The starting design is a 118-residue nanobody that rests all three of its CDR loops on a mostly helical face of the transcription repressor NadR from Synergistota.

Target sequence: MGREERLNGLLEALESSEEPLSGGALAERLGVSRQAIVQDVATLRGRGVPVVAMSRGYRVDRSQDRPRRVMAVCHQAEQLYDELDLIVSLGGRVVDVFIDHPIYGEIRGNVDVSTGEEVRRFMTLMETTGRRPLLGLSGGFHLHTVEADSEELLDGIEEGLRQSGFLARF

Starting nanobody: EVQLVESGGGLVQPGRSLTLSCAASGFTIDYATMGWYRQAPGKQRELVAAINLGGTTYADSVKGRFTISRDNAKNSIYLQMNSLRPEDTALYYCARLYGASANAVTVWGQGTQVTVSS

Predicted complex (target, then binder):
């Protein structure tokens, strides 16, 4: 298979899938090594294709022009699921999480959840790896980039966070 | 469709025990904050107990007598009520919360009646 045919096959696989595809699944589908997939993704990105790499694999980001808002929240780690589920249930996508650490500055991680199922998978990954959420480094304070189809939806998400007591008070 | 269905209520004598059950459908309770509320006649609905990943919380009036628990495999929560008193008589509701307050309740069950009397 030629390189260009492989790149087209990779792009078609990513564009036809609503879920992230793992590097292993892509390698198997295209008959190449996992290293080749990493290189091919880099090539697609160099050509301007918005491929996002995340813990569950790769996807094409089709929501580049949708409104985004940074929302500051504060809660205990045990309420993380409730916060994320609230945002997605109101039509939001949680793009990332970050804190403003007093020594190291901004510490940011990708989240990329839009559905309750994706939120549960995110929580399961955190539970099974024993990793703690970033909010623990900042006493519960953290920020999300939230994306939605409209500013009105973002207003509703922010109001939902306020009513539930998740919005940070400063 | 998200639903909470309570069961286990009934008429009991003071000093006896009951276990209430709440089965959830339409969502998975594994990581959610869940609670039991009660409403006695003529009174406001009050939080009795809540459970999340960090542990349990109880109203002062029930501490030491009631125990909330969760069974993720059955997608259910329970309220073990020991040493029941007439003042525990109320309609008991299961609830899904996003926070610690009644304003954060998103789903209520239909309620199950507990009556404590001789």
């Amino acid at each position: 298979m030629g390189r260009e045919e492989r790149l087209n096959g990779l792009l078609e696989a990513l564009e036809s899938s609503e879920e992230p595809l793992s590097g292993g699944a892509l390698a198997e589908r295209l008959g190449v090594s996992r290293q080749a997939i990493v290189q091919d993704v880099a090539t697609l990105r160099g050509r301007g294709v918005p491929v996002v790499a995340m813990s569950r694999g790769y996807r094409v980001d089709r929501s580049q022009d949708r409104p985004r808002r940074v929302m500051a929240v504060c809660h205990q780690a045990e309420q993380l699921y409730d916060e994320l589920d609230l945002i997605v249930s109101l039509g939001g996508r949680v793009v990332d999480v970050f804190i403003d650490h007093p020594i190291y500055g901004e510490i940011r991680g990708n989240v990329d959840v839009s559905t309750g199922e994706e939120v549960r998978r995110f929580m399961t990954l955190m539970e099974t790896t024993g990793r703690r959420p970033l909010l623990g480094l900042s006493g519960g304070f953290h920020l999300h980039t939230v994306e939605a189809d409209s500013e009105e939806l973002l207003d509703g998400i922010e109001e939902g966070l306020r009513q539930s007591g998740f919005l940070a008070r400063f | 469709e998200v639903q909470l269905v309570e069961s286990g209520g009934g008429l009991v004598q003071p000093g006896r025990s009951l276990t209430l059950s709440c089965a959830a459908s339409g969502f998975t309770i594994d990581y959610a904050t869940m609670g039991w509320y009660r409403q006695a006649p003529g009174k406001q609905r009050e939080l009795v107990a809540a459970i999340n990943l960090g542990g349990t919380t109880y109203a002062d009036s029930v501490k030491g007598r009631f125990t909330i628990s969760r069974d993720n495999a059955k997608n259910s929560i329970y309220l073990q009520m020991n040493s029941l008193r007439p003042e525990d008589t109320a309609l008991y509701y299961c609830a899904r919360l996003y926070g610690a307050s009644a304003n954060a309740v998103t789903v209520w069950g239909q309620g199950t009646q507990v009556t404590v009397s001789s």

Every structure and every effect on binding here is a computer prediction, not a measurement. Numbering runs sequentially along each chain, without an antibody scheme.

In CDR1, Tyr31 lies against the target's Tyr81, Met123 and Glu127, Ala32 touches the same tyrosine, and Thr33 hydrogen-bonds to target Asp82. In CDR2, Leu53 leans on target Glu78. In CDR3, Arg96 forms a salt bridge with target Asp85, while Tyr98 sits among the target's Asp82, Asp85, Leu86 and Phe166. Each mutant is made from, and compared with, the best design so far, called the template.

## Y31N, L53N and Y98K

What impact do Y31N, L53N and Y98K have on binding? Predicted strength falls sharply, so the template stays. Both tyrosines supply broad packing and hydrogen bonds in the template, and losing their rings is a plausible cause. The mutant cannot be placed reliably, however, and no single change can be blamed.

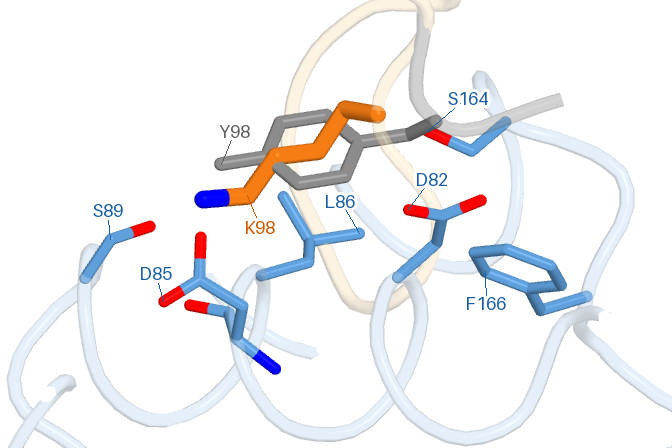
Y98K is overlaid on the template's pose near target Asp85 and Leu86, with the old side chain gray, the new one orange and target residues blue. Only one of the repeated predictions is pictured each time, with dashes for its possible hydrogen bonds; the text follows the consensus of the predictions, so the two can differ.

## L97I, A102P and V105P

Would the L97I, A102P and V105P mutant bind less well than the template? No, it is predicted to bind far better, and it becomes the template. Where Val105 has no lasting contact, Pro105 meets the target's Leu86, Gln163 and Ser164. The binder's Tyr98, Ala100 and Ser101 also gain hydrogen bonds to target Gln163 or Ser164. Position 97 still only grazes the target and 102 stays free. The prolines may shape CDR3 favorably, though the three changes are not separated.

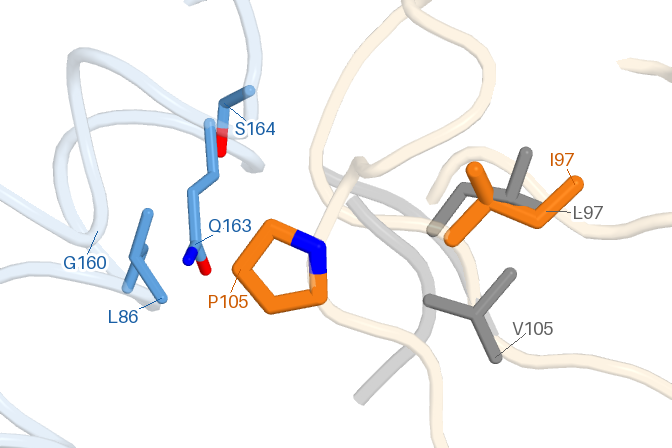
V105P and L97I are shown with target Leu86, Gln163 and Ser164, the earlier binder overlaid on the mutant's pose.

## L53F and N103P

What would you expect from L53F and N103P? Expect weaker binding, and neither is kept. Phe53 loses leucine's contact with target Glu78. Pro103, like asparagine, only brushes target Gln163, but neighboring CDR3 hydrogen bonds to that residue and target Ser164 disappear, perhaps because proline constrains the loop awkwardly here.

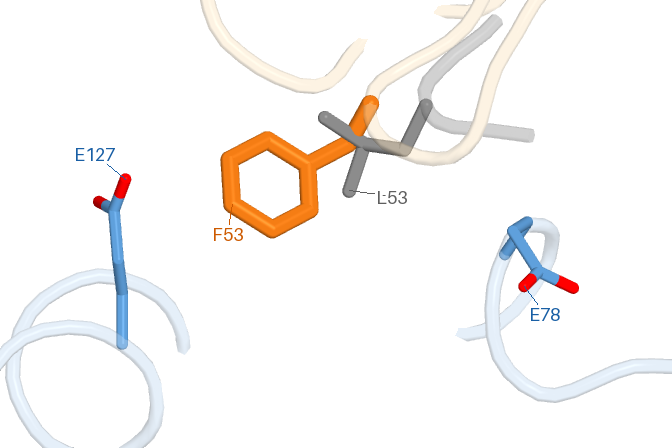
L53F is shown with target Glu78 and Glu127.

## A32S, R96P and I97L

Does the mutant with A32S, R96P and I97L bind more tightly? No, far less tightly by prediction, with no dependable placement. In the template, Ala32 and Arg96 both touch target Tyr81, and the arginine pairs with target Asp82 and Asp85. Proline cannot supply that charge, a likely part of the loss.

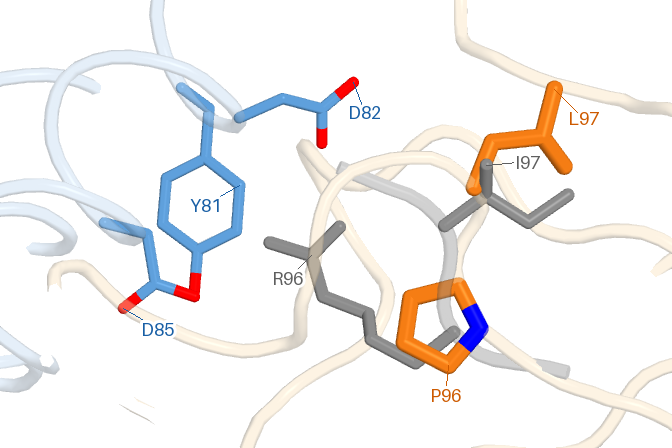
R96P and I97L are overlaid on the template's pose beside target Tyr81, Asp82 and Asp85.

## G54E, Y98R and N103D

How do G54E, Y98R and N103D affect binding? Computed strength drops steeply, and the pose becomes uncertain. The binder's Gly54 and Asn103 hardly meet the target, whereas Tyr98 fits against target Asp85 and Leu86. Arginine may not reproduce that fit, and two added carboxylates may suit this acidic surface poorly.

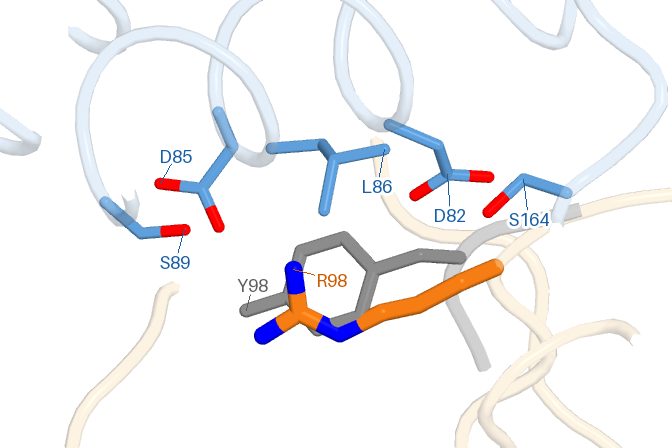
Y98R is shown with target Asp82, Asp85 and Leu86.

## A32G, R96F and N103L

Would A32G, R96F and N103L leave the nanobody binding less well? Yes, much less well in the prediction, and no clear pose emerges. Glycine removes the methyl group beside target Tyr81, and phenylalanine cannot replace arginine's salt bridges. This again suggests, without isolating it, that position 96 needs its charge.

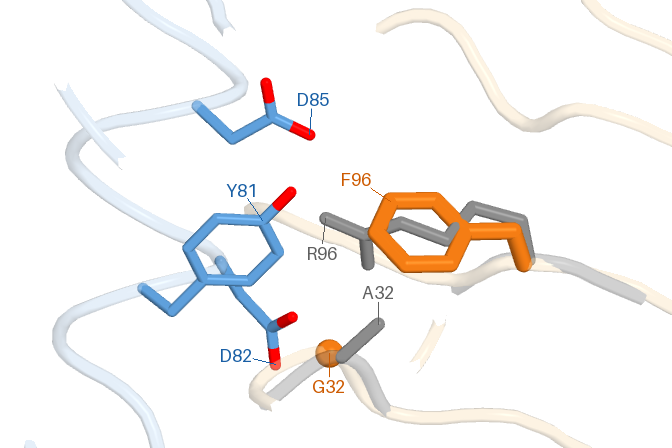
R96F and A32G are overlaid on the template's pose near target Tyr81, Asp82 and Asp85.

## L53V and P105A

What should happen with L53V and P105A? Expect roughly unchanged binding, so the template stands. Val53 still reaches target Glu78. Ala105 gives up proline's packing but makes a backbone hydrogen bond to target Ser164, which also gains contact with binder Ala104 and loses its bond to binder Tyr98. The gains and losses may cancel.

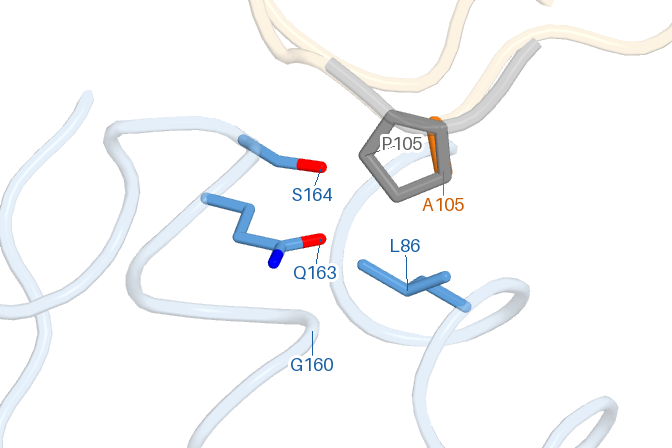
P105A is shown with target Leu86, Gly160, Gln163 and Ser164.

## Y31F, T33S and L53Y

Do Y31F, T33S and L53Y tighten binding? No, it is predicted to be about as tight, and they are not carried forward. Phe31 loses tyrosine's hydrogen bonds to target Thr124 and Glu127 but covers the same patch, suggesting that the ring matters more than the hydroxyl. Ser33 keeps the bonds to target Asp82, and Tyr53 trades target Glu78 for Glu127. A new salt bridge from binder Asp30 to target Arg120 may offset some loss.

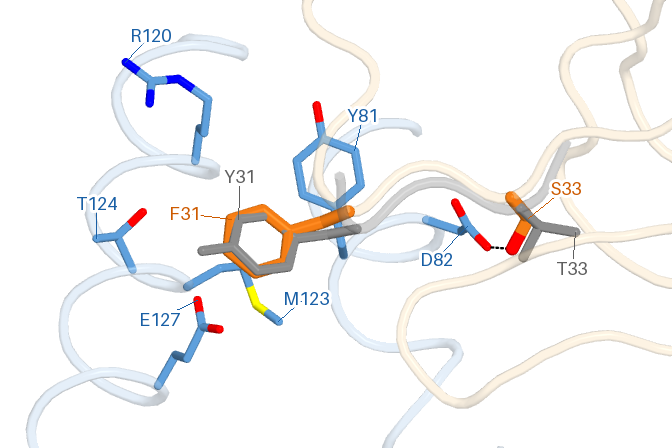
Y31F and T33S are shown with target Tyr81, Asp82, Met123 and Glu127.

## Y31M, Y98K and P105S

What do Y31M, Y98K and P105S do to binding strength? It decreases greatly in the calculation, leaving no trustworthy pose. Three rings that rest on the target give way to flexible or small side chains, so lost packing is a reasonable guess.

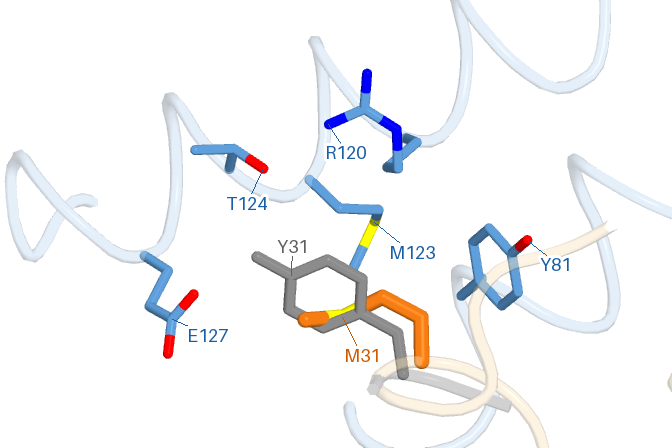
Y31M is overlaid on the template's pose near target Tyr81, Met123 and Glu127.

## Y98W

Would Y98W alone bind less well than the template? Yes, it is predicted to bind far less well. Tyr98 lies against target Leu86 and hydrogen-bonds to target Asp85, while the mutant finds no convincing position. Being aromatic is evidently not enough, and the larger indole may simply not fit.

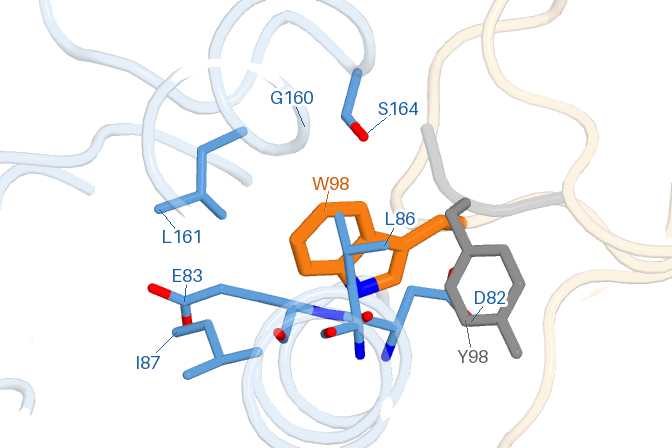
Y98W is overlaid on the template's pose among target Asp82, Leu86, Leu161 and Ser164.

## Y98I

What would you expect from the smaller Y98I? Expect much weaker binding. Ile98 still touches target Leu86 but loses tyrosine's contacts with target Asp85 and Ser164. The binder's Tyr31, Leu53 and Pro105 each lose some packing too, suggesting that Tyr98 helps seat the whole interface.

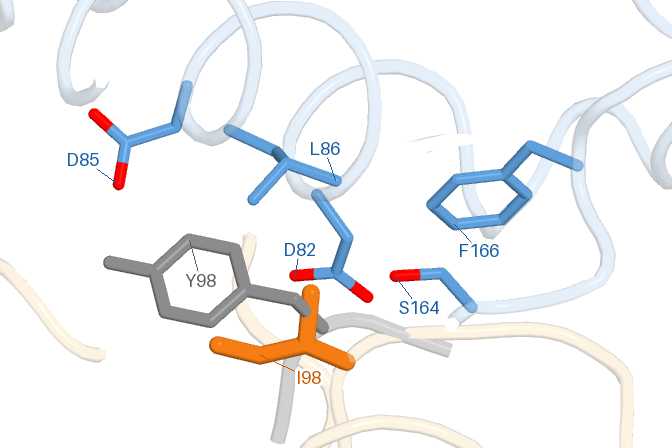
Y98I is shown with target Asp85, Leu86 and Ser164.

## Y31N, A32L and P105S

Does the Y31N, A32L and P105S mutant hold on more tightly? No, its computed binding is far weaker and its placement unresolved. Asparagine removes the ring beside target Tyr81, leucine may crowd that same residue, and serine replaces the proline next to target Leu86. Any of these could contribute.

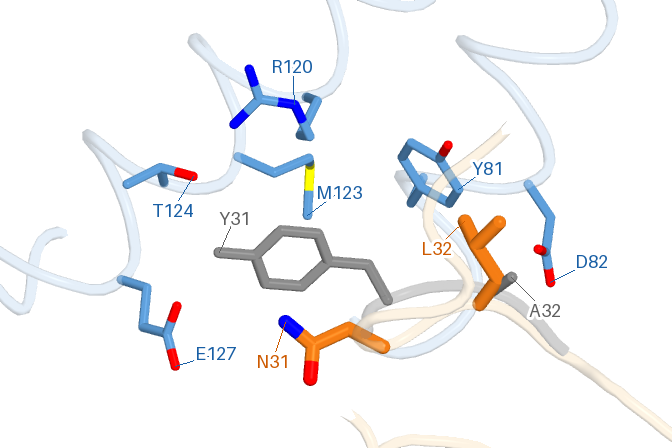
Y31N and A32L are overlaid on the template's pose near target Tyr81, Met123 and Glu127.

## T28A and T33D

What is the effect of T28A and T33D? Predicted binding strength decreases. Ala28 retains threonine's contact with target Arg120 and adds a backbone bond to target Tyr81. Asp33 keeps the backbone bond to target Asp82 but replaces a side-chain hydrogen bond with a like charge, so repulsion is the likelier cause. Binder Pro105 also slips off target Leu86.

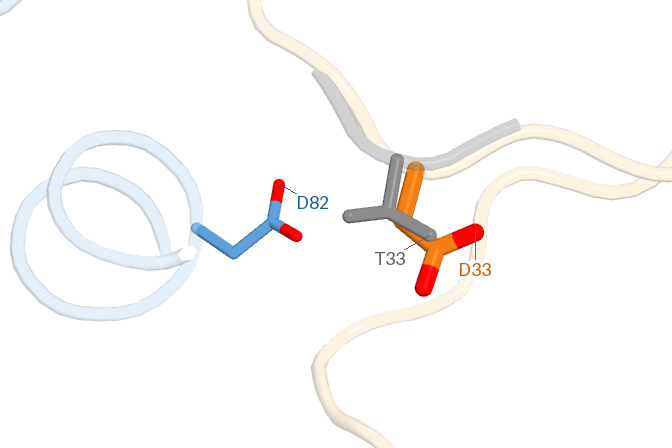
T33D is shown beside target Asp82.

## Y31K, Y98H and A100T

Would Y31K, Y98H and A100T weaken binding? Yes, severely in the prediction, with no settled pose. Ala100 meets target Ser164 through its backbone, which threonine could in principle do too. Suspicion therefore falls on the tyrosines, since lysine lacks a flat face and histidine has a shorter reach.

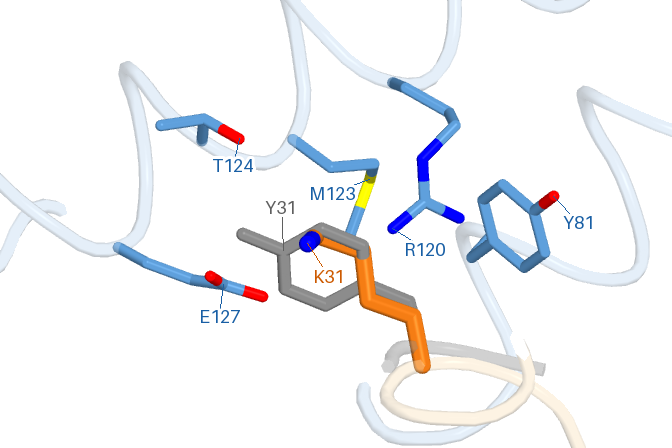
Y31K is shown with target Tyr81, Met123, Thr124 and Glu127.

## A32M and A104E

What might A32M and A104E do? Expect far weaker binding, with no reliable contacts to explain it. In the template, Ala32 touches target Tyr81, and Ala104 shares a backbone hydrogen bond with target Gln163. Such close approaches may leave little room for long side chains.

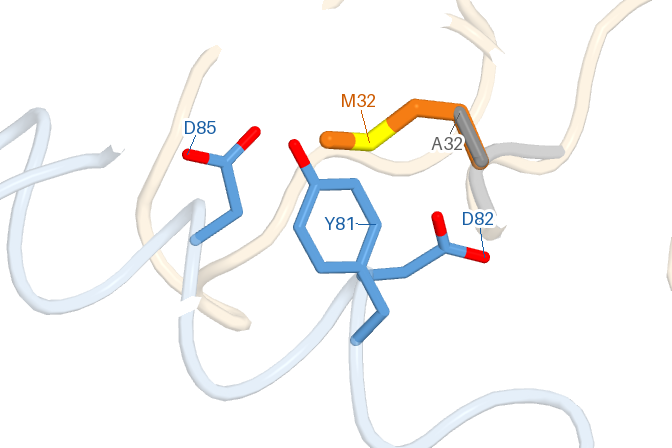
A32M is overlaid on the template's pose beside target Tyr81, Asp82 and Asp85.

## N103Y

Does the N103Y mutant bind more tightly? No, about as tightly by prediction, and the template is retained. Tyrosine, like asparagine, only skims target Gln163, so its added surface seems to go unused. Binder Ala100 loses its backbone bond to target Ser164 at no apparent cost.

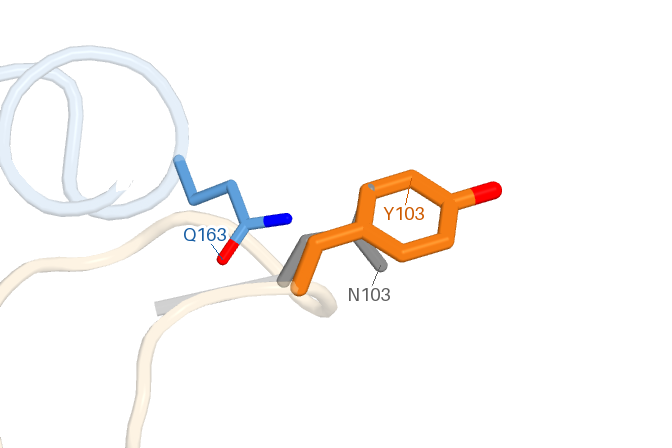
N103Y is shown beside target Gln163.

## T33K and A100P

How does binding respond to T33K and A100P? Predicted strength increases, and both changes enter the template. Lys33 loses threonine's side-chain hydrogen bond to target Asp82 but keeps the backbone one. Its charge may suit the acidic surroundings, although no salt bridge appears. Pro100 exchanges a backbone bond to target Ser164 for packing against target Phe166, a natural partner for its ring. Either change could carry the gain.

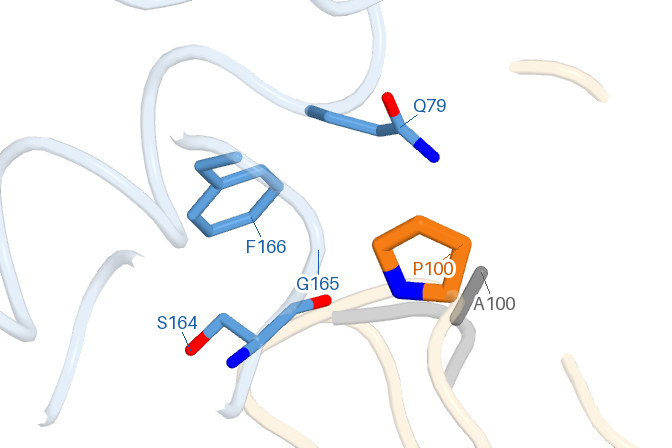
A100P is shown with target Gln79, Ser164, Gly165 and Phe166.

## P105I

Would the P105I mutant bind less well? No, it is predicted to bind better, and it is kept. Ile105 preserves proline's packing against target Leu86 and Gln163, reaches target Gly160, and now meets target Ser164 through a backbone hydrogen bond. Binder Pro100 extends onto target Gln79 and Gly165, while a backbone bond to target Gln163 comes from binder Asn103 instead of Ala104. Isoleucine seems to combine the packing seen with proline and the bond seen with alanine.

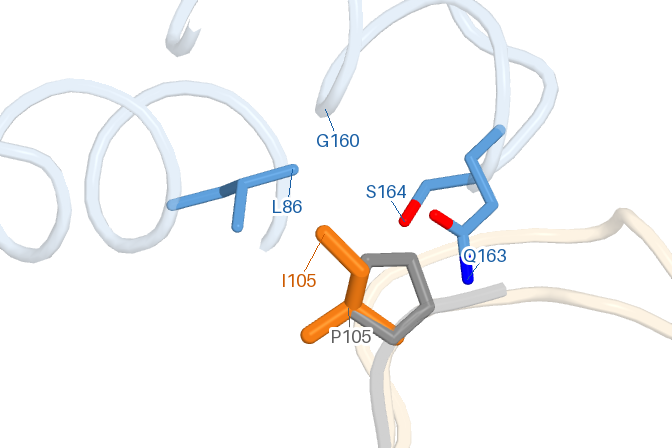
P105I is shown with target Leu86, Gly160, Gln163 and Ser164.

## What this target wants

The best design overall carries T33K, L97I, A100P, A102P and V105I relative to the start. It is predicted to bind far better, with a confidently modelled interface.

Final sequence: EVQLVESGGGLVQPGRSLTLSCAASGFTIDYAKMGWYRQAPGKQRELVAAINLGGTTYADSVKGRFTISRDNAKNSIYLQMNSLRPEDTALYYCARIYGPSPNAITVWGQGTQVTVSS

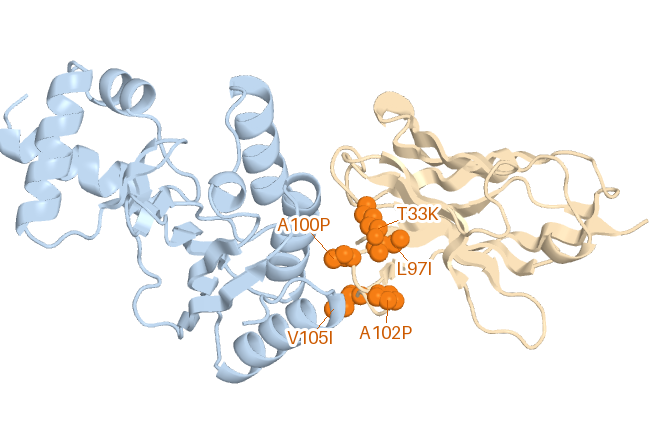
The final complex shows the target in pale blue and the binder in pale orange, with side chains that differ from the start as orange spheres.

The predictions favor an interface built on the binder's Tyr98, Arg96 and an aromatic ring at 31. The evidence is cleanest for Tyr98, against target Asp85 and Leu86, where neither tryptophan nor isoleucine substitutes. Support for Arg96, paired with target Asp82 and Asp85, and for tyrosine or phenylalanine at 31, over target Tyr81 and Met123, comes from combined changes.

Around that core, they favor a CDR3 that follows the target from Gly160 to Phe166 with backbone hydrogen bonds and nonpolar packing, using isoleucine at 105 and probably proline at 100. Binder position 32 seems best left as alanine, and 33 accepts threonine, serine or lysine, while 53 and 103 allow some variety. The predictions disfavor removing the core rings or the arginine, placing a negative charge beside target Asp82, and adding long side chains at binder positions 32 and 104 together.